# A nanobody against an AMP-binding enzyme from Mycetohabitans

A tyrosine on a strand, flanked by proline-rich loops, marks the surface considered here on an AMP-binding enzyme from Mycetohabitans. Every structure and outcome below reflects how a predictive model sees the interface, and none comes from an experiment.

Target sequence, possibly a single domain: MDEIESCLATHPELTACAVVSSGSDGNTTITAFVVARDAPICPTDLSRFCYHRLARYMVPDQFRYLPDLPRTSTGKTHYQLLERQCDAKPD

Starting nanobody: QVQLQESGGGLVQPGGSLRLSCAASGSTSSIEWMGWYRQAPGKQRELVAAISRNGFILYADSVKGRFTISRDNAKNTVYLQMNSLKPEDTAVYYCTAIDYRYYRNYWGQGTQVTVSS

Co-folded model of the target and the binder:
């Protein structure tokens, strides 16, 4: 997942990202949570950005915009909370 | 297409409370996140709290346990109850909304919160 996060970190319109995987063997879903610098970007454009820079299997299956990344008490990105969001139906 | 109307800022003594409100009007059906950022003089804008349509909530560590965000989806209104206010909470507070259909961030004009004795 670090390769995907490193790729998204180079996007000029994003200020932060966190990538999580969910699901079981063979049915893994890659979700990228992204924070936009100014305004959200169409997910198709983000997919295209990743597709040109990453191996096909590493391109996130979905993008979800957040106002900011959730943080733990030590200030690190709260990946466990983001993973729970992947298990919950977004709509 | 979305207008944000803020209210509730002001001057309060340390330990006091304020309640901020922000009502969204216009094309509001695809607003997923509503919340509050703040910016103190000489500092970067920071997220204070945000709430999704489904009730997922984010808080900055500095306000956890003291601030409570809530949302009335029927009124398209977000509230921030700020308790146990400290001088460090002094800032301009901006209401914000993230639209998932049109990929837009909307911002209010800001309301000043000053915590001073």

Numbering runs sequentially along each chain rather than by an antibody scheme. Each candidate modifies the running best and is compared with it.

## CDR2 and CDR3

The starting nanobody has no reliable docking position, so its residues have no assignable contacts. The first candidate, F56Y+N105E, adds a hydroxyl in CDR2 and an acid in CDR3. It ranks lower, and its placement stays uncertain.

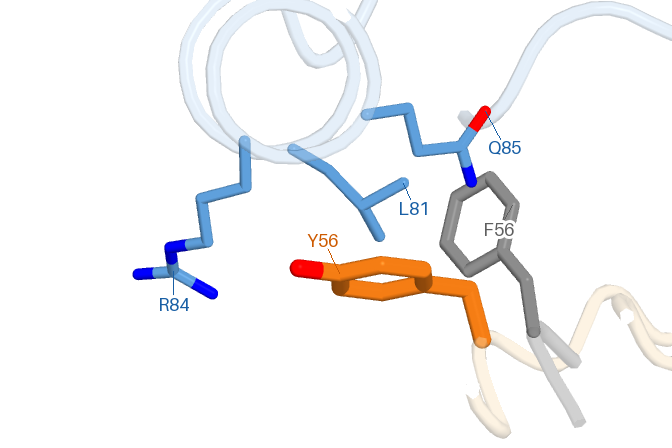
F56Y near target Leu81, Arg84 and Gln85, with old side chains gray, new ones orange and target residues blue. In every panel, a dashed line is a polar contact in that particular model; the discussion ignores those that don't recur across predictions.

F56S+Y103L trades an aromatic ring in each loop for a smaller side chain. Predicted affinity decreases. Lost packing surface may matter, but there is no dependable pose to check.

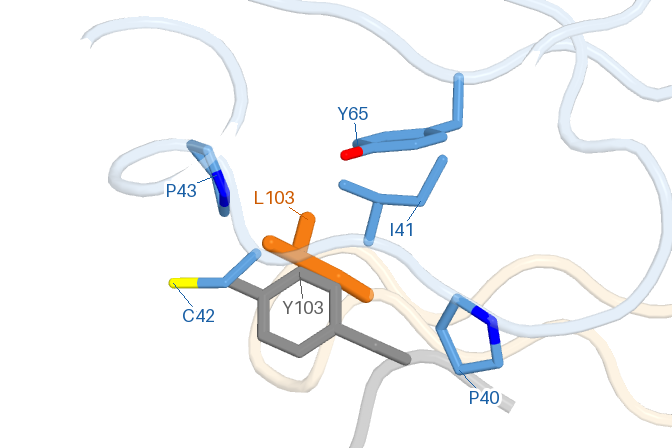
Y103L beside target Pro40, Ile41, Pro43 and Tyr65.

N54H+N105D places an imidazole in CDR2 and a short acid in CDR3. This candidate underperforms in silico and also fails to settle on the target.

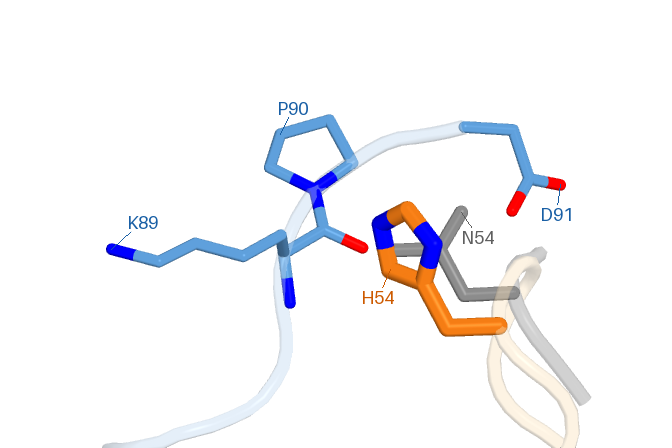
N54H near target Lys89, Pro90 and Asp91.

Y100Q+N105S puts smaller polar residues at both CDR3 positions. The ranking is essentially unchanged, and the pose remains unresolved.

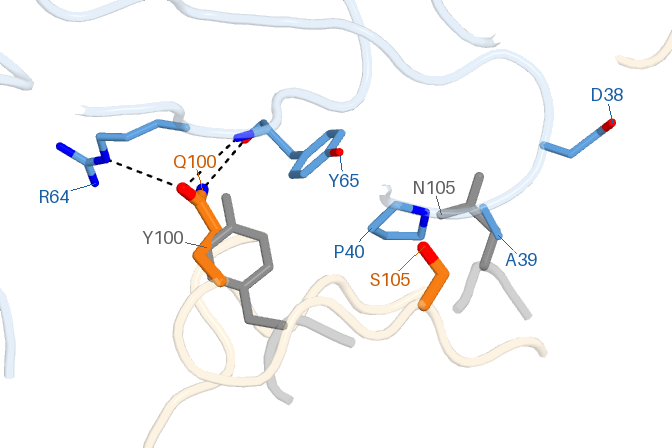
Y100Q+N105S with target Asp38, Ala39, Arg64 and Tyr65.

W33Q+Y103W+N105Y removes a CDR1 indole and adds aromatic bulk to CDR3. It ranks worse, with no trustworthy contacts to explain why.

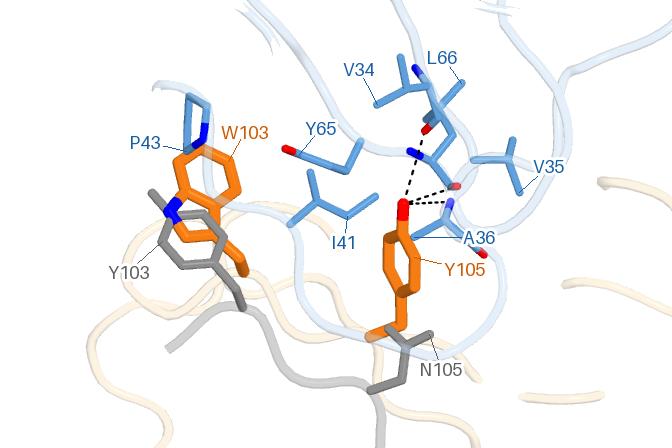
Y103W+N105Y near target Val34, Ile41, Pro43 and Tyr65.

Y100H+N105M, again made on the starting sequence, introduces a smaller ring and a flexible nonpolar chain. Predicted affinity increases, and this becomes the running best. A defined pose emerges, with binder His100 grazing target Tyr65 and binder Met105 brushing target Asp38 and Ala39. Such light contacts hardly explain the gain, and neither change can be credited alone.

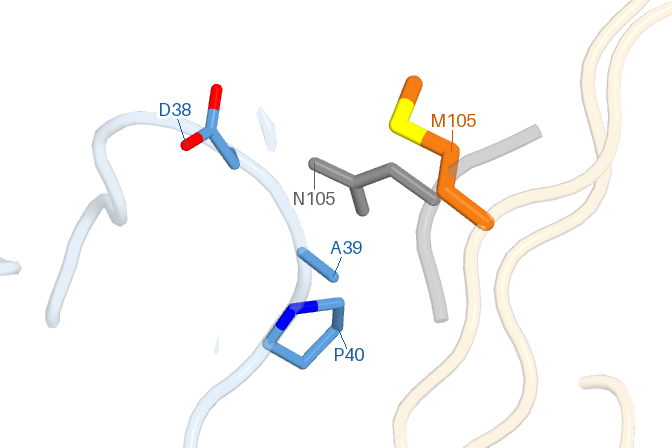
N105M beside target Asp38, Ala39 and Pro40.

## The Pro40 loop and the Leu81 helix

Y103F+M105F alters binder Tyr103, which lies against the target from Pro40 to Pro43, and Met105, which skims Asp38 and Ala39. The pair is expected to reduce affinity. The pose becomes uncertain again, so the contacts cannot show which phenylalanine is responsible.

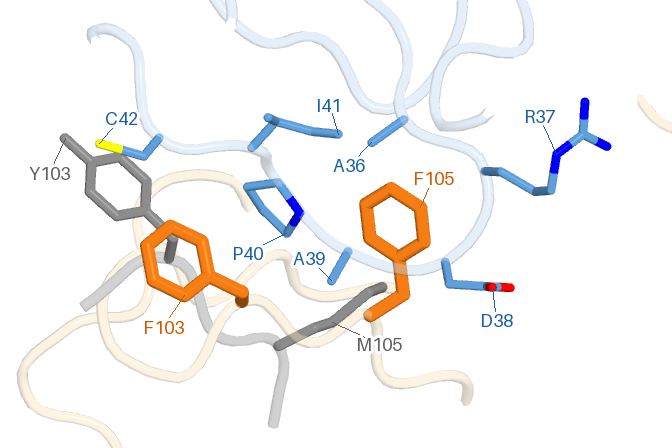
Y103F+M105F along the target segment from Ala36 to Cys42.

N54D+F56Y changes binder Asn54, in marginal contact with target Lys89, and Phe56, which rests on target Leu66, Leu81 and Gln85. It ranks lower. Asp54 only grazes target Arg84, while Tyr56 packs against Pro70 and Leu81 and hydrogen-bonds to the Arg71 backbone. Binder Tyr103 also reaches target Tyr65. These new contacts do not account for the decline.

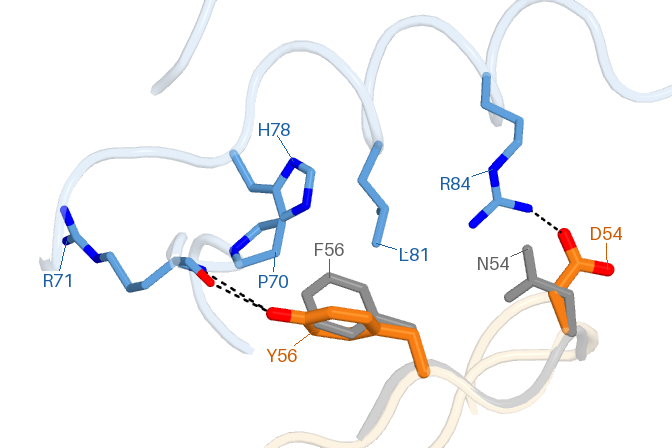
N54D+F56Y in superposed models, with target Pro70, Arg71, Leu81 and Arg84.

H100D+M105D puts acids where the binder lightly touches target Tyr65, Asp38 and Ala39. Predicted affinity decreases sharply, and no reliable pose survives. Repulsion from Asp38 is plausible, as is the cost of stripping water from charged groups beside nonpolar surface.

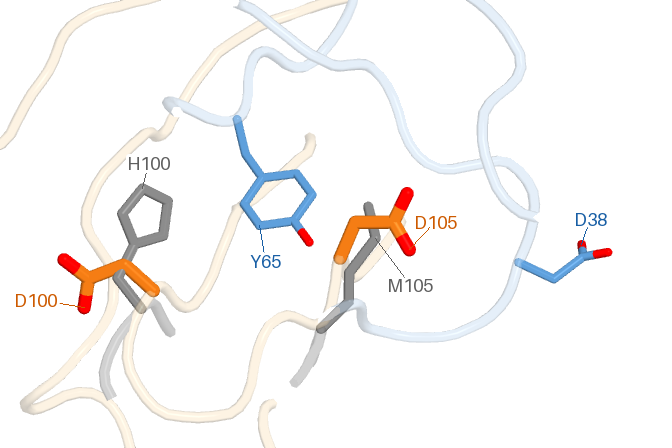
H100D+M105D near target Asp38 and Tyr65.

N54D+F56Y+Y103F combines changes already seen, at binder residues that meet target Lys89, the Leu66/Leu81/Gln85 patch and the Pro40 to Pro43 stretch, respectively. It ranks far higher and becomes the running best.

The nanobody shifts, and its Phe103 settles among target Val34, Ile41, Pro43, Leu46, Phe63, Arg64 and Tyr65. Binder Tyr56 lies against Pro70, His78 and Leu81 and bonds to the Arg71 backbone, while Asp54 has no consistent partner. Binder Glu32 gains a hydrogen bond to Gln85, and Leu58 moves from Pro70 to Asp68. Binder Trp33 loses its bond to the Tyr65 backbone, and Ile98 leaves Pro40.

Only Y103F separates this candidate from N54D+F56Y, so it makes the difference in this background. Without a hydroxyl, the ring probably enters the largely nonpolar pocket more easily. Context matters, since the same change ranks lower when paired with M105F alone.

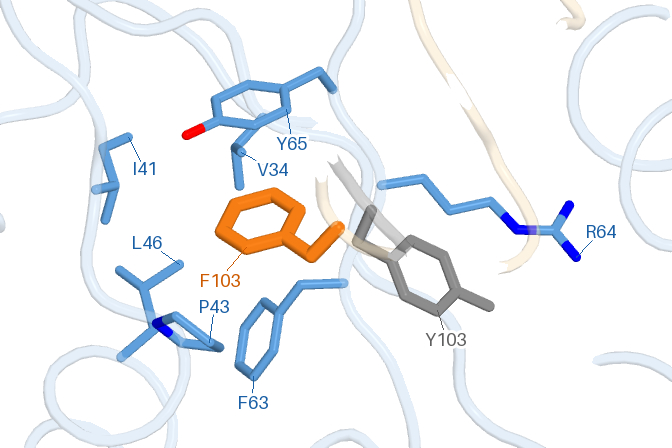
Y103F in superposed models, among target Val34, Ile41, Pro43, Leu46, Phe63 and Tyr65.

## The Tyr65 strand and the Pro70 loop

S52G+Y56Q+I98L changes binder Ser52, which brushes target Gln85; Tyr56, at the Pro70/His78/Leu81 patch; and Ile98, which covers Tyr65, Leu66 and Pro67. The candidate ranks far worse and cannot be placed with confidence. Losing the tyrosine ring is one likely cause, though a more flexible glycine or a differently branched leucine could contribute.

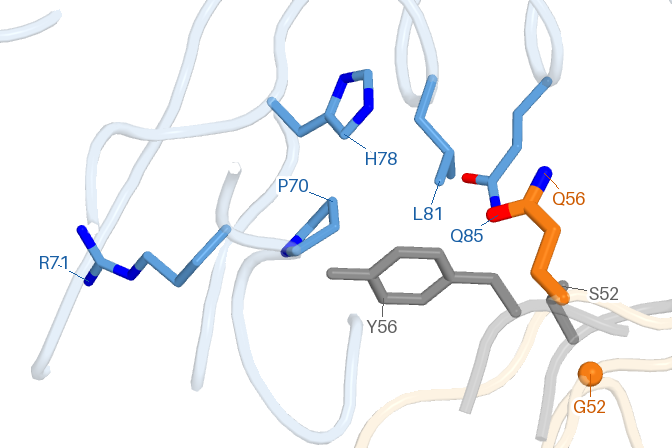
S52G+Y56Q with target Pro70, Arg71, His78, Leu81 and Gln85.

S29R+Y56M replaces binder Ser29, at the fringe of target Asp91, and the same Tyr56. It is expected to reduce affinity greatly. Arg29 finds no steady partner, and Met56 packs on target Pro70, Leu81 and Gln85 without the Arg71 bond. The pose shifts: binder Trp33 regains its bond to the Tyr65 backbone and Phe103 picks up Pro40 and Cys42, but Glu32 loses Gln85 and Ile98 loses Tyr65. The tyrosine's hydrogen bond may help hold the favored orientation.

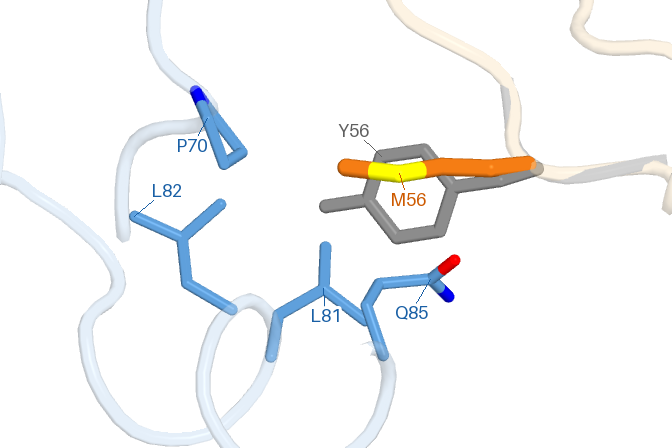
Y56M in superposed models, beside target Pro70, Leu81 and Gln85.

H100Y+F103Y restores the original CDR3 tyrosines. Binder His100 packs against target Phe33 and Arg64 and makes backbone-mediated hydrogen bonds with Arg64 and Tyr65, while Phe103 fills the pocket. The candidate underperforms badly in silico, with no settled pose. A larger ring could disturb the strand contacts, and a hydroxyl could be costly in the pocket.

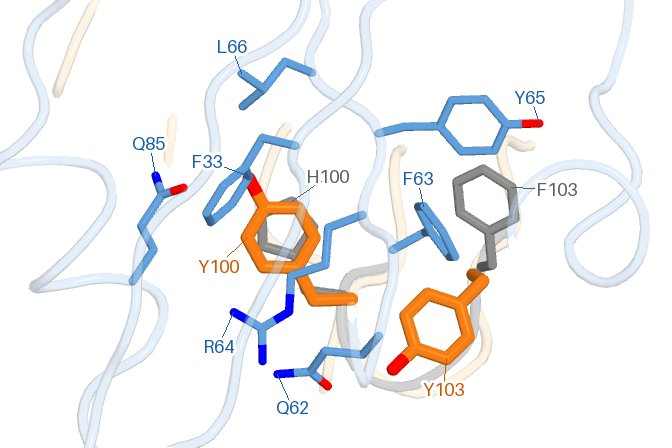
H100Y+F103Y in superposed models, with target Phe33, Phe63, Arg64 and Tyr65.

Y56F+L58Y removes the hydroxyl from the binder residue bonded to target Arg71 and enlarges Leu58, which rests on Pro67 and Asp68. Predicted affinity falls steeply, and the docking becomes unreliable. A lost hydrogen bond and crowding against the loop are both reasonable explanations.

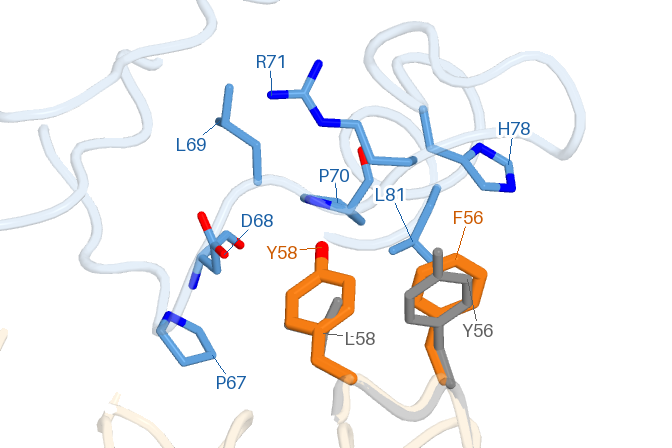
Y56F+L58Y in superposed models, along target Pro67 to Arg71.

W33I+I98D alters binder Trp33, which covers target Leu66, Pro67, Leu81 and Gln85, and Ile98, on Tyr65 through Pro67. It ranks much lower and lacks a credible pose. Shrinking one side chain and charging the other probably spoils their shared nonpolar seat.

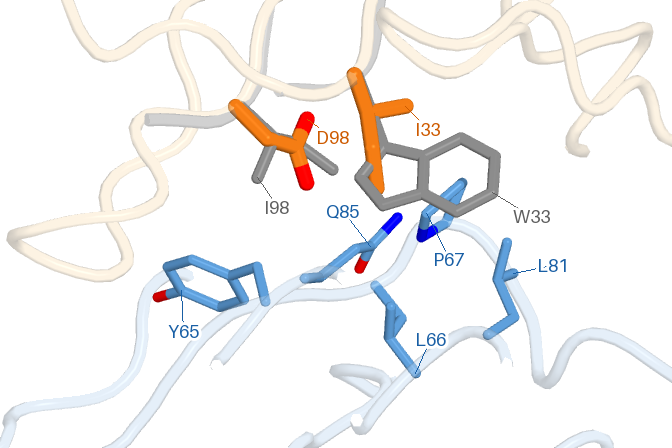
W33I+I98D in superposed models, with target Tyr65, Leu66, Pro67 and Leu81.

Y56R+F103Y changes the binder rings at the Pro70 patch and in the pocket beside Tyr65. A large loss of affinity is predicted, and the pose is again undefined. Arginine may fit poorly next to target Arg71, and both attempts to restore Tyr103 fare badly, although neither isolates it.

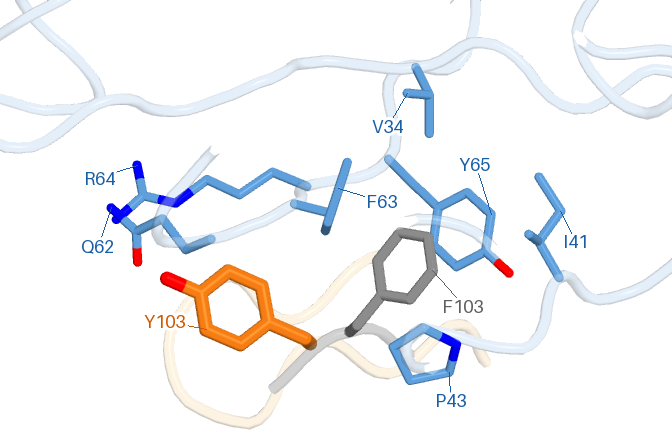
F103Y in superposed models, among target Val34, Ile41, Pro43, Phe63 and Tyr65.

L58I+M105F modifies binder Leu58, on target Pro67 and Asp68, and Met105, which now lies on Tyr65. It outperforms the running best in silico and is kept. Ile58 retains only Asp68, Phe105 spans Ala39 and Tyr65, and the binder's framework Trp107 gains a hydrogen bond to the Ala39 backbone. The broader ring may suit this pose better than the one in which M105F is first tried, but the two changes are not separated.

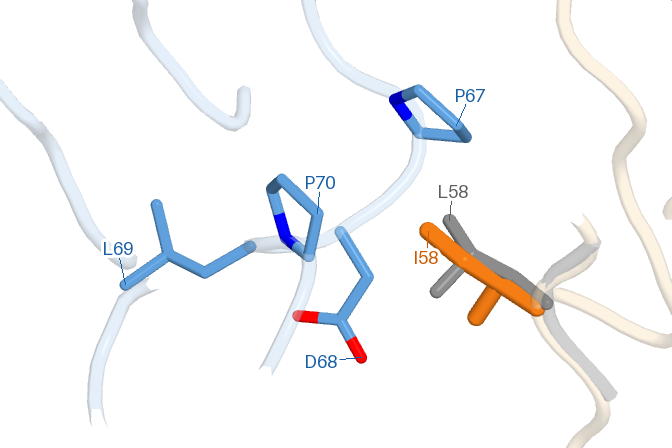
L58I beside target Pro67, Asp68, Leu69 and Pro70.

## The whole interface

The best design overall carries N54D+F56Y+L58I+Y100H+Y103F+N105F. It ranks far above the start and has a confidently predicted interface.

Final nanobody: QVQLQESGGGLVQPGGSLRLSCAASGSTSSIEWMGWYRQAPGKQRELVAAISRDGYIIYADSVKGRFTISRDNAKNTVYLQMNSLKPEDTAVYYCTAIDHRYFRFYWGQGTQVTVSS

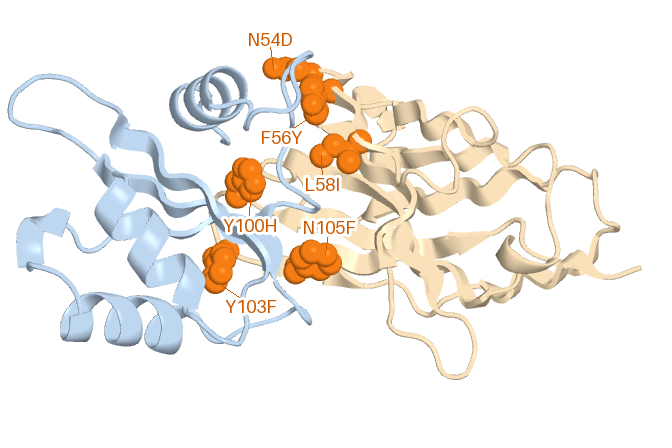
The final complex, with the target pale blue, the binder pale orange and side chains that differ from the start as orange spheres.

The predictions favor a binder that surrounds target Tyr65 and Pro67 with mostly nonpolar side chains. In CDR3, that means phenylalanine at 103 for the pocket lined by Val34, Ile41, Leu46 and Phe63, a compact histidine at 100 to bond with the strand backbone, and hydrophobic residues at 98 and 105. Binder Trp33, Leu47 and Ala50 cover Pro67. In CDR2, tyrosine at 56 offers both a ring for Pro70 and Leu81 and a hydrogen bond to the Arg71 backbone, with an aliphatic residue beside it at 58.

Polar contacts complete the modelled site: binder Glu32 with target Gln85, Trp107 with Ala39, and salt bridges from Arg45 to Asp38 and from Arg101 to Asp91. None of these binder positions is varied here.

The predictions disfavor acids at 98, 100 and 105, a smaller residue at 33, a bulky ring at 58 and, once the final pose is established, replacing Tyr56 or restoring Tyr103. Because the changes come in combinations, these preferences apply most safely to this background.